Student: What is the target, and where is its site?

Tutor: It is an RNA-binding protein from Eubacteriales, or possibly one domain of it. The site spans strands, loops and a helix near the end of the chain. All the structures and binding outcomes here are computed, and none is measured.

Student: The target sequence is: MVIYEQGGLVKSLSGHDKNEIFVILREEGEYLYLADGKTRTSDKPKRKNKKHVQIIHVKKEELNQKLVQGLPVTDVEIKTFIRHFKREN

The starting antibody Fv, numbered sequentially along each chain, is: VH: QVQLVESGGGLVQPGGSLRLSCAASGFTEPPKPMSWVRQAPGKGLEWVSAITGSGSSTYYADSVKGRFTISRDNSKNTLYLQMNSLRAEDTAVYYCARIIIYPLSDDDKAVWGQGTLVTVSS VL: QSALTQPASVSGSPGQSITISCTGTSSDIGSNNDVSWYQQHPGKAPKLMIYGVNNRPSGVSNRFSGSKSGNTASLTISGLQAGDEADYYCSSPTYTPGQLVFGTGTKVEIK

Predicted structure:
């Protein structure tokens, strides 16, 4: 069973955003709410079915704790995490 | 064109140590994750260890934890595997490889070296 | 982490199609679409044939194709040729960060 944690990452498998990386803001049934801090901001996330993403087994603990507690996350934090992952991956 | 060349293999007694090196050339991008993969004679591929591009995180197969240490020196474009407390079952050809676990483009294809043989025998 | 299960060998005649299976669990194949297939001729390093389940790198013949269903990935080789005789390995990430797992390997024989 795949676990989609808040503050974790996914890669898109299909569509115009194939291979793009997103932070998981929340999970709702078969759907995830996703942000990249650029075109899909924390205020206007992308809603995407789990079958169209690949989980990336990394999580930013600070983002996870904020999201679980209902605290705001910024687009800069999201962009910084994604950029760091791309640099390290 | 990316090339990986392993060195440092040889014959060693059980309990001994060896340090493997992997020289990387032809990379024009930031440092990428690297892996060591081994293959015992007549056997299949076995993942041994991986390291992030910056070297900030390292990962090991259970069979080598506590005995092997992966490291890198990005100023020299070189990957290392320090192997201590060697056992007969560590006998294998050791490959270094750039294997990007979560590829983001078609250019993220795997690259392998030629391998270096480590023989652990009395 | 246990190796992904592959048949020890698969054989076919020149021109036929064969399929090699690679079976894991929900924690590797079942949850990851970054499955790769490698071809290895004797004495040589592995060569990437398929990545991301079904993508061919540049320079790999379109006779090689991949698919996945549930916890099983498959490599299909159509139009078998003598040069296809080799060992084939699948690989997948796992739920553990940084970890990769290989299949047990399949020898393809031309008969």
């Amino acid at each position: 069973m795949v676990i989609y944690e808040q503050g974790g990452l996914v890669k898109s498998l299909s569509g115009h955003d194939k291979n793009e990386i997103f932070v998981i803001l929340r999970e709702e049934g078969e759907y995830l709410y996703l942000a990249d801090g650029k075109t899909r901001t924390s205020d206007k996330p992308k809603r995407k079915n789990k079958k169209h993403v690949q989980i990336i087994h990394v999580k930013k603990e600070e983002l996870n704790q904020k999201l679980v507690q209902g605290l705001p996350v910024t687009d800069v934090e999201i962009k910084t995490f994604i950029r760091h992952f791309k640099r390290e991956n | 064109q990316v090339q990986l060349v392993e060195s440092g293999g040889g014959l060693v007694q059980p309990g001994g140590s060896l340090r493997l090196s992997c020289a990387a050339s032809g990379f024009t991008e930031p440092p990428k994750p690297m892996s060591w993969v081994r293959q015992a004679p007549g056997k299949g591929l076995e993942w041994v260890s991986a390291i992030t591009g910056s070297g900030s995180s390292t990962y090991y197969a259970d069979s080598v934890k506590g005995r092997f240490t992966i490291s890198r020196d990005n100023s020299k474009n070189t990957l290392y595997l320090q192997m201590n407390s060697l056992r007969a079952e560590d006998t294998a050809v050791y490959y270094c490889a750039r294997i990007i676990i979560y590829p983001l483009s078609d250019d993220d294809k795997a690259v392998w070296g030629q391998g270096t043989l480590v023989t652990v025998s009395s | 982490q246990s190796a992904l299960t592959q048949p020890a060998s698969v054989s076919g005649s020149p021109g036929q199609s064969i399929t090699i299976s690679c079976t894991g669990t929900s924690s590797d194949i079942g949850s990851n679409n970054d499955v790769s297939w490698y071809q290895q001729h004797p004495g040589k390093a592995p060569k990437l044939m398929i990545y991301g389940v079904n993508n061919r790198p540049s320079g790999v013949s379109n006779r090689f194709s991949g698919s996945k269903s549930g916890n099983t990935a498959s490599l299909t080789i159509s139009g078998l040729q003598a040069g296809d005789e080799a060992d084939y390995y699948c690989s997948s990430p796992t739920y553990t960060p940084g970890q990769l797992v290989f299949g047990t390997g399949t020898k393809v024989e031309i008969k």

With heavy-chain Ser56Asn and Ile100Phe, does predicted binding go up, down or stay flat?

Tutor: About flat. The replacements sit in CDR-H2 and CDR-H3, but neither this design nor the start settles into a reliable pose, so there are no contacts to compare. The start remains the baseline.

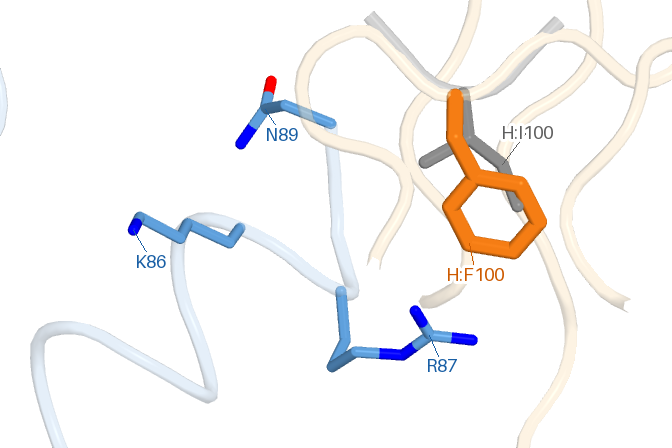
Heavy-chain Ile100Phe near target Lys86, Arg87 and Asn89, with the old binder overlaid on the new pose, the old side chain gray, the new one orange and target residues blue. In every panel, a dashed line is a polar contact in that particular model; the text goes by what most predictions agree on, which may be fewer bonds.

Student: Does light-chain Tyr95Asn improve predicted recognition?

Tutor: Yes, recognition improves. A credible pose appears, with Asn95 in CDR-L3 packing against target His57 and hydrogen-bonding to it. The compact amide may meet the imidazole where a long phenol cannot. This becomes the baseline.

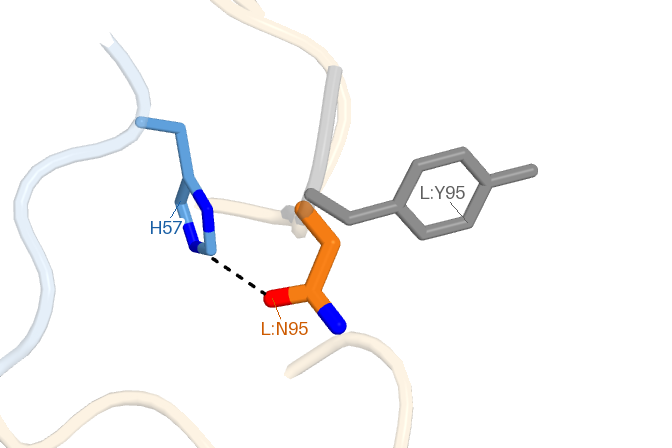
Light-chain Tyr95Asn beside target His57.

Student: Is modelled binding worse or better with light-chain Ser31Tyr?

Tutor: Far worse. In CDR-L1, Ser31 touches target Val2 and hydrogen-bonds through its backbone to target Gln54. With tyrosine, the pose becomes uncertain. Perhaps the ring is hard to accommodate with the other loops as they stand. We keep serine.

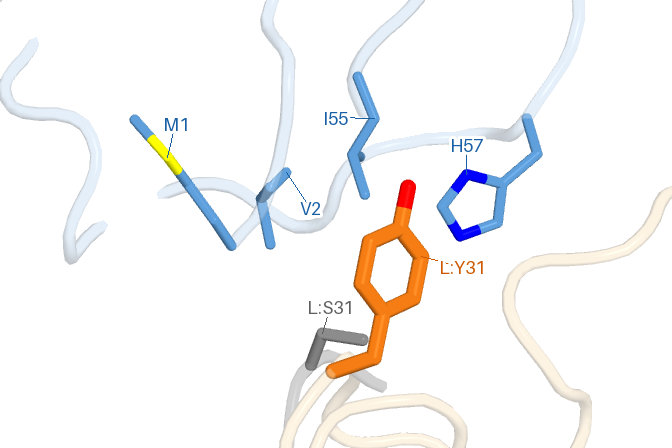
Light-chain Ser31Tyr overlaid on the earlier pose, near target Val2, Ile55 and His57.

Student: Do heavy-chain Thr52Ile, Ser56Tyr and Tyr102Phe impair predicted binding?

Tutor: Yes, severely, and no dependable pose remains. Thr52 and Ser56 in CDR-H2 both hydrogen-bond to target Glu88. Tyr102 in CDR-H3 rests on target Ile56 and Phe85 and bonds to the backbone of target His57. The replacements remove two hydroxyls and displace a third, which plausibly breaks these bonds, though their effects cannot be separated. The baseline stays.

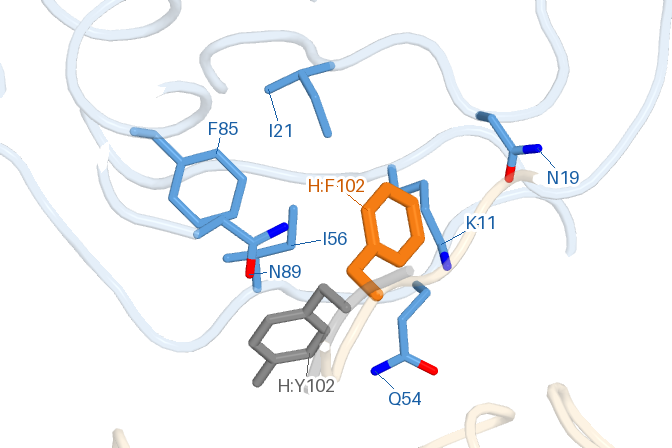
Heavy-chain Tyr102Phe overlaid on the earlier pose, near target Ile56, Phe85 and Asn89.

Student: Is a design with heavy-chain Pro33Arg, Pro103Gly and Ala110Met, plus light-chain Ser31Tyr, expected to bind worse?

Tutor: No, better. In CDR-H1, Pro33 only packs against target Asn89. Arg33 also hydrogen-bonds to it and makes a backbone-to-backbone bond with target Glu88, perhaps helped by the backbone NH that proline lacks. Heavy-chain Lys32, Gly53 and Arg98 gain contacts with the same target pair.

In CDR-H3, Gly103 gives up proline's backbone bond to target Lys11, Met110 makes no lasting contact, Ile100 leaves target Asn89, and Tyr102 loses two hydrogen bonds. Light-chain Tyr31 now lies against target Val2, Ile55 and His57, so its fit seems to depend on the surrounding loops. All four replacements enter the baseline and share the credit.

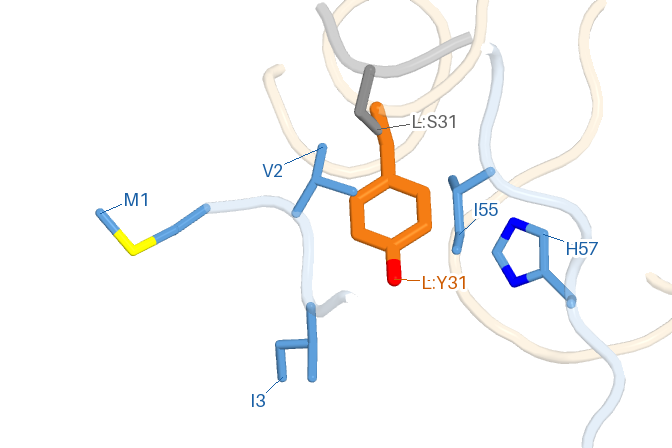
Light-chain Ser31Tyr beside target Val2, Ile55 and His57.

Student: Would heavy-chain Gly53Pro, Arg98Ile and Ile101Leu likely compromise the hold on the target?

Tutor: Yes, the predicted hold is far weaker, with no trustworthy pose. Gly53 bonds to target Glu88 through its backbone, and Arg98 bonds to the backbone of target Asn89, which Ile101 only grazes. Proline has no NH to donate and isoleucine has no polar side chain, so either could undo this network. We drop all three.

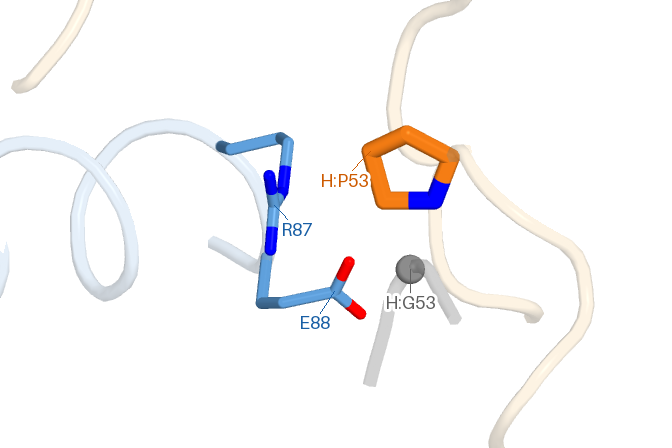
Heavy-chain Gly53Pro near target Arg87 and Glu88.

Student: Up, down or flat for light-chain Tyr31Phe, Asn32Tyr and Asp34Tyr?

Tutor: Down, in the prediction. Phe31 keeps target Val2 and Ile55, and trades target His57 for a backbone bond to target Gln54. Where Asn32 and Asp34 only brush the target, Tyr32 reaches its Gln54 and His57, and Tyr34 its Lys11 and Gln54. However, light-chain Asn33 loses target Leu13. Three rings may crowd CDR-L1, and removing an acid near a lysine may also cost something. The baseline holds.

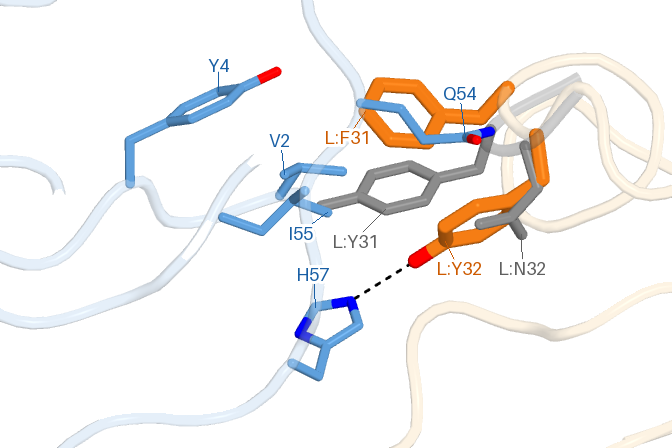
Light-chain Tyr31Phe and Asn32Tyr near target Val2, Gln54, Ile55 and His57, with the old binder overlaid on the new pose.

Student: Do heavy-chain Thr52Lys and Ser56Asn improve modelled recognition?

Tutor: No, it worsens greatly and the pose is no longer reliable. Thr52 packs against target Glu88 and hydrogen-bonds to it, while Ser56 now hardly reaches it. Lysine complements glutamate in charge, but may be too long to replace a close hydroxyl. Both designs that replace Thr52 fare badly, though both also change Ser56. Neither replacement is kept.

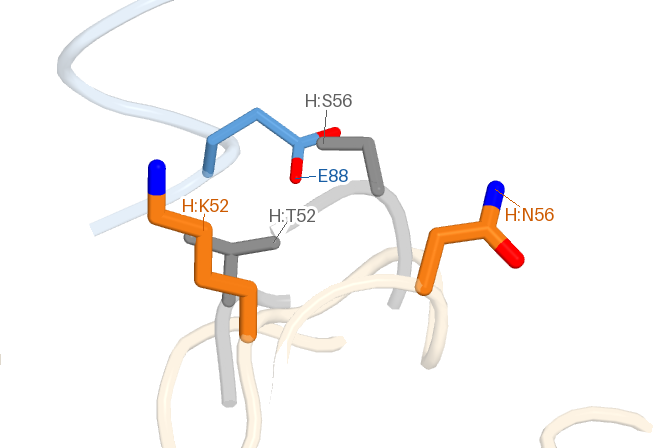
Heavy-chain Thr52Lys and Ser56Asn near target Glu88.

Student: Is predicted binding worse or better with heavy-chain Lys32Asp, Gly53Lys and Ser54Tyr?

Tutor: Much worse, again without a convincing pose. Lys32 lies against target Asn89, while Gly53 and Ser54 hydrogen-bond to target Glu88. Larger side chains may not fit that tight turn, and aspartate brings negative charge toward an acidic stretch. Any of them could be responsible, and the baseline is unchanged.

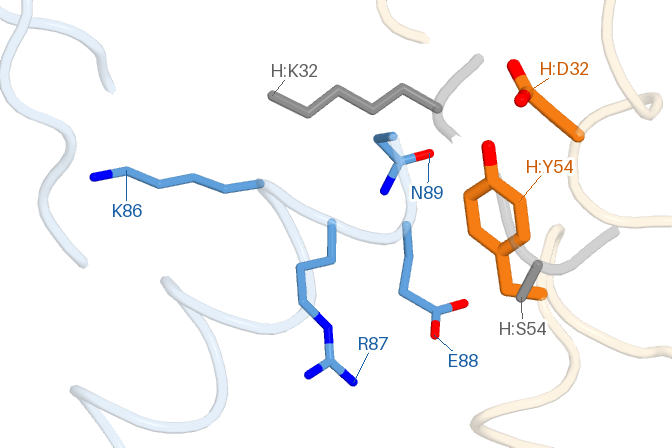
Heavy-chain Ser54Tyr and Lys32Asp near target Lys86, Arg87, Glu88 and Asn89.

Student: Do heavy-chain Lys109Asp and light-chain Tyr31Phe impair computed binding?

Tutor: No, they improve it. Heavy-chain position 109 in CDR-H3 has no stable target contact with either residue. The light-chain ring moves from target Val2, Ile55 and His57 to target Gln54, where light-chain Asn32 joins it. Heavy-chain Leu104 gains packing against target Lys86 and Asn89. The loops appear to reseat, though we cannot say which replacement drives that. Both join the baseline.

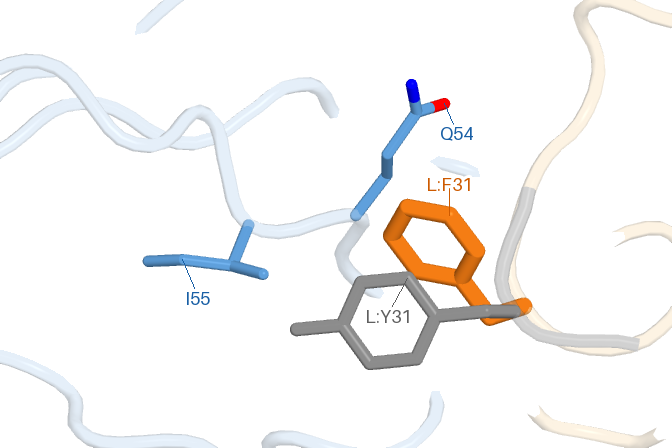
Light-chain Tyr31Phe near target Gln54 and Ile55, with the old binder overlaid on the new pose.

Student: Is heavy-chain Ser57Thr with light-chain Phe31Tyr and Pro57Ala predicted to bind worse?

Tutor: Yes, worse. Neither binder position 57, in CDR-H2 or CDR-L2, holds the target before or after. Light-chain Tyr31 leaves target Gln54 for target Met1, Val2, Ile55 and His57. Contacts form elsewhere too, but heavy-chain Tyr102 loses target Phe85, and heavy-chain Leu104 loses target Lys86 and Asn89. Those losses along the helix may outweigh the gains. The baseline stands.

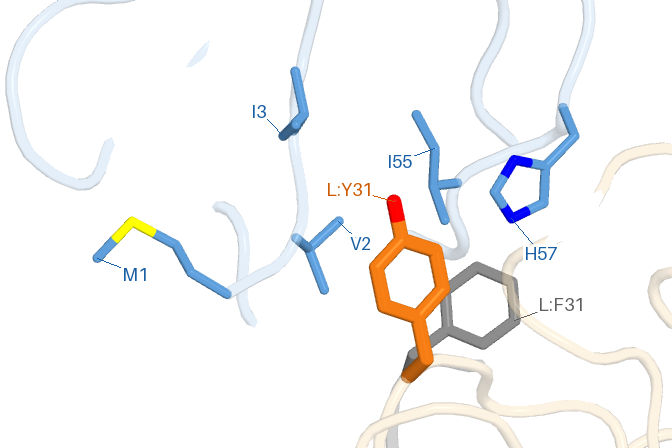
Light-chain Phe31Tyr near target Met1, Val2, Ile55 and His57, with the old binder overlaid on the new pose.

Student: Would heavy-chain Ile100Pro with light-chain Phe31Tyr and Pro57Ala likely compromise the hold?

Tutor: Yes, the modelled hold weakens. Heavy-chain position 100 and light-chain position 57 stay out of steady contact. Light-chain Tyr31 shifts from target Gln54 to target Val2 and Ile55, and light-chain Asp34 loses its salt bridge to target Lys11 and its hydrogen bond to target Gln54. Losing that polar anchor is a plausible cost. Nothing carries forward.

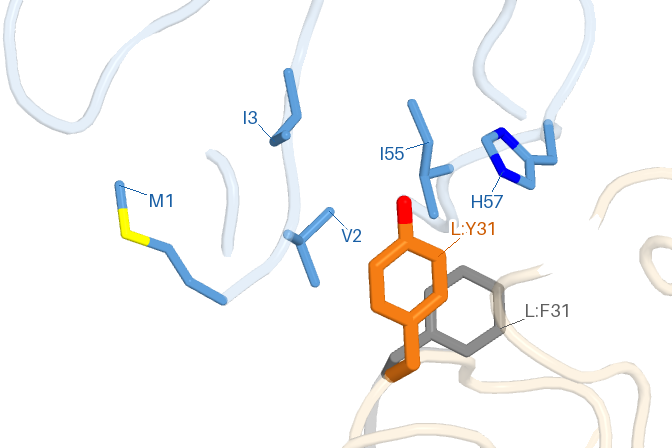
Light-chain Phe31Tyr near target Val2 and Ile55, with the old binder overlaid on the new pose.

Student: Does light-chain Pro97Leu send predicted binding up, down or leave it flat?

Tutor: Down. Pro97 in CDR-L3 rests against target His57. Leucine keeps that contact and adds target Val58, but light-chain Phe31 comes off target Gln54. Proline's rigidity may matter more to the neighboring loops than leucine's reach, so proline stays.

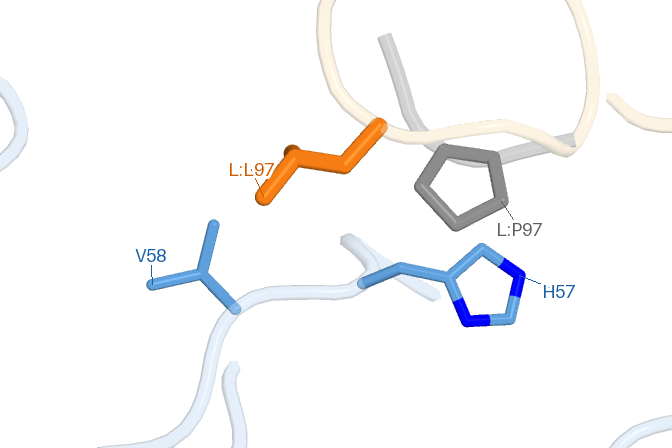
Light-chain Pro97Leu beside target His57 and Val58.

Student: Do light-chain Phe31Tyr and Pro57Ala by themselves improve predicted recognition?

Tutor: No, it worsens. Tyr31 again exchanges target Gln54 for target Val2 and Ile55, and Ala57 makes no lasting contact. Heavy-chain Leu104 loses target Lys86, and light-chain Asn33 loses target Leu13. The pair is thus unfavorable without any heavy-chain replacement, though either member could be the cause. We keep the baseline.

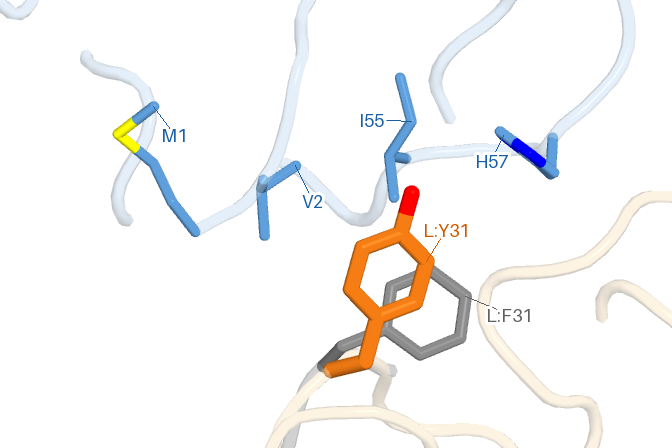
Light-chain Phe31Tyr near target Val2 and Ile55, with the old binder overlaid on the new pose.

Student: Is computed binding worse or better with heavy-chain Tyr102Pro and light-chain Phe31Asn and Asp34Glu?

Tutor: Worse. Heavy-chain Tyr102 covers target Ile56, Phe85 and Asn89, whereas proline only skims the first two. Light-chain Asn31 touches target Val2 instead of Gln54. Light-chain Glu34 keeps the salt bridge to target Lys11 but loses the hydrogen bond to target Gln54. New contacts nearby apparently fail to make up for that bond and two missing rings. These replacements are set aside.

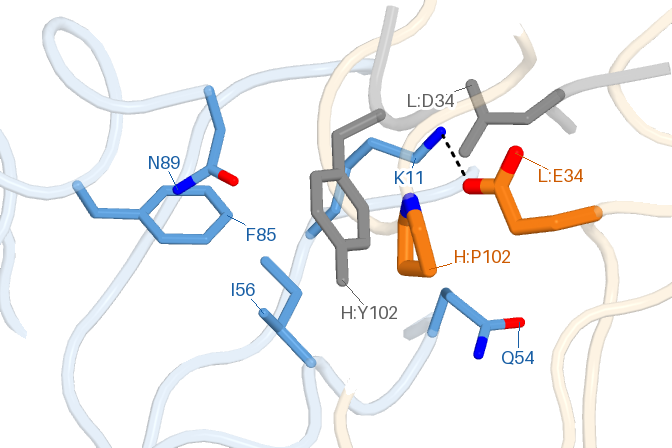
Heavy-chain Tyr102Pro and light-chain Asp34Glu near target Lys11, Gln54, Ile56, Phe85 and Asn89.

Student: Does heavy-chain Ile100Pro with light-chain Phe31Tyr and Thr94Ile impair predicted binding?

Tutor: No, it improves it greatly. Light-chain Tyr31 now keeps target Gln54 and adds target Ile55. Light-chain Asn95 bonds to target His57 through its side chain instead of its backbone. Neither heavy-chain Pro100 nor light-chain Ile94 steadily contacts the target, just like the residues they replace, so any benefit may come from shaping CDR-H3 and CDR-L3.

The earlier, weaker design with Ile100Pro and Phe31Tyr differs only in having light-chain Ala57 and Thr94. Keeping Pro57, gaining Ile94 or both must therefore matter, but the contacts do not show why. This becomes the baseline.

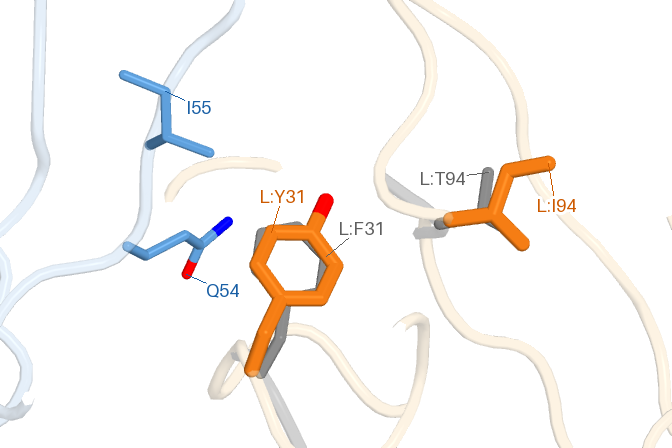
Light-chain Phe31Tyr and Thr94Ile, shown with target Gln54 and Ile55.

Student: Which design is best overall?

Tutor: That last one, with a confidently modelled interface and far better predicted binding than the start. It carries heavy-chain Pro33Arg, Ile100Pro, Pro103Gly, Lys109Asp and Ala110Met, and light-chain Ser31Tyr, Thr94Ile and Tyr95Asn.

Its sequence is: VH: QVQLVESGGGLVQPGGSLRLSCAASGFTEPPKRMSWVRQAPGKGLEWVSAITGSGSSTYYADSVKGRFTISRDNSKNTLYLQMNSLRAEDTAVYYCARIPIYGLSDDDDMVWGQGTLVTVSS VL: QSALTQPASVSGSPGQSITISCTGTSSDIGYNNDVSWYQQHPGKAPKLMIYGVNNRPSGVSNRFSGSKSGNTASLTISGLQAGDEADYYCSSPINTPGQLVFGTGTKVEIK

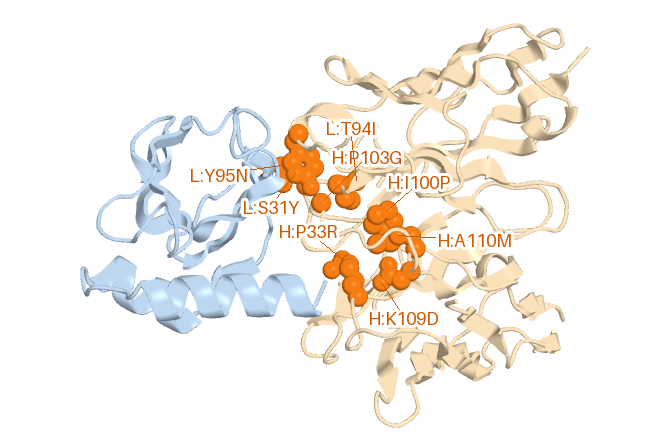
The final complex, with the target pale blue, the binder pale orange and the side chains that differ from the start as orange spheres.

Student: So what does this target want from a binder?

Tutor: The predictions favor small hydrogen-bonding residues around target Glu88, namely heavy-chain Thr52, Gly53 and Ser54, and long basic ones around target Asn89, namely heavy-chain Lys32, Arg33 and Arg98. Between them, heavy-chain Tyr102 and Leu104 supply aromatic and aliphatic packing over target Ile56, Phe85 and Lys86.

In the light chain, they favor a ring at position 31 against target Gln54 and Ile55, provided the other loops suit it. Asn33 offers an amide to target Lys11 and Asn19, Asp34 offers a short acid to target Lys11 and Gln54, and compact Asn95 and Pro97 meet target His57.

They disfavor leucine at light-chain 97 and, on the evidence of combined replacements, bulk or proline in the CDR-H2 turn, loss of heavy-chain Tyr102, a CDR-L1 crowded with rings, and light-chain Ala57 paired with Tyr31. Extra contacts are a poor trade when they come with the loss of these anchors.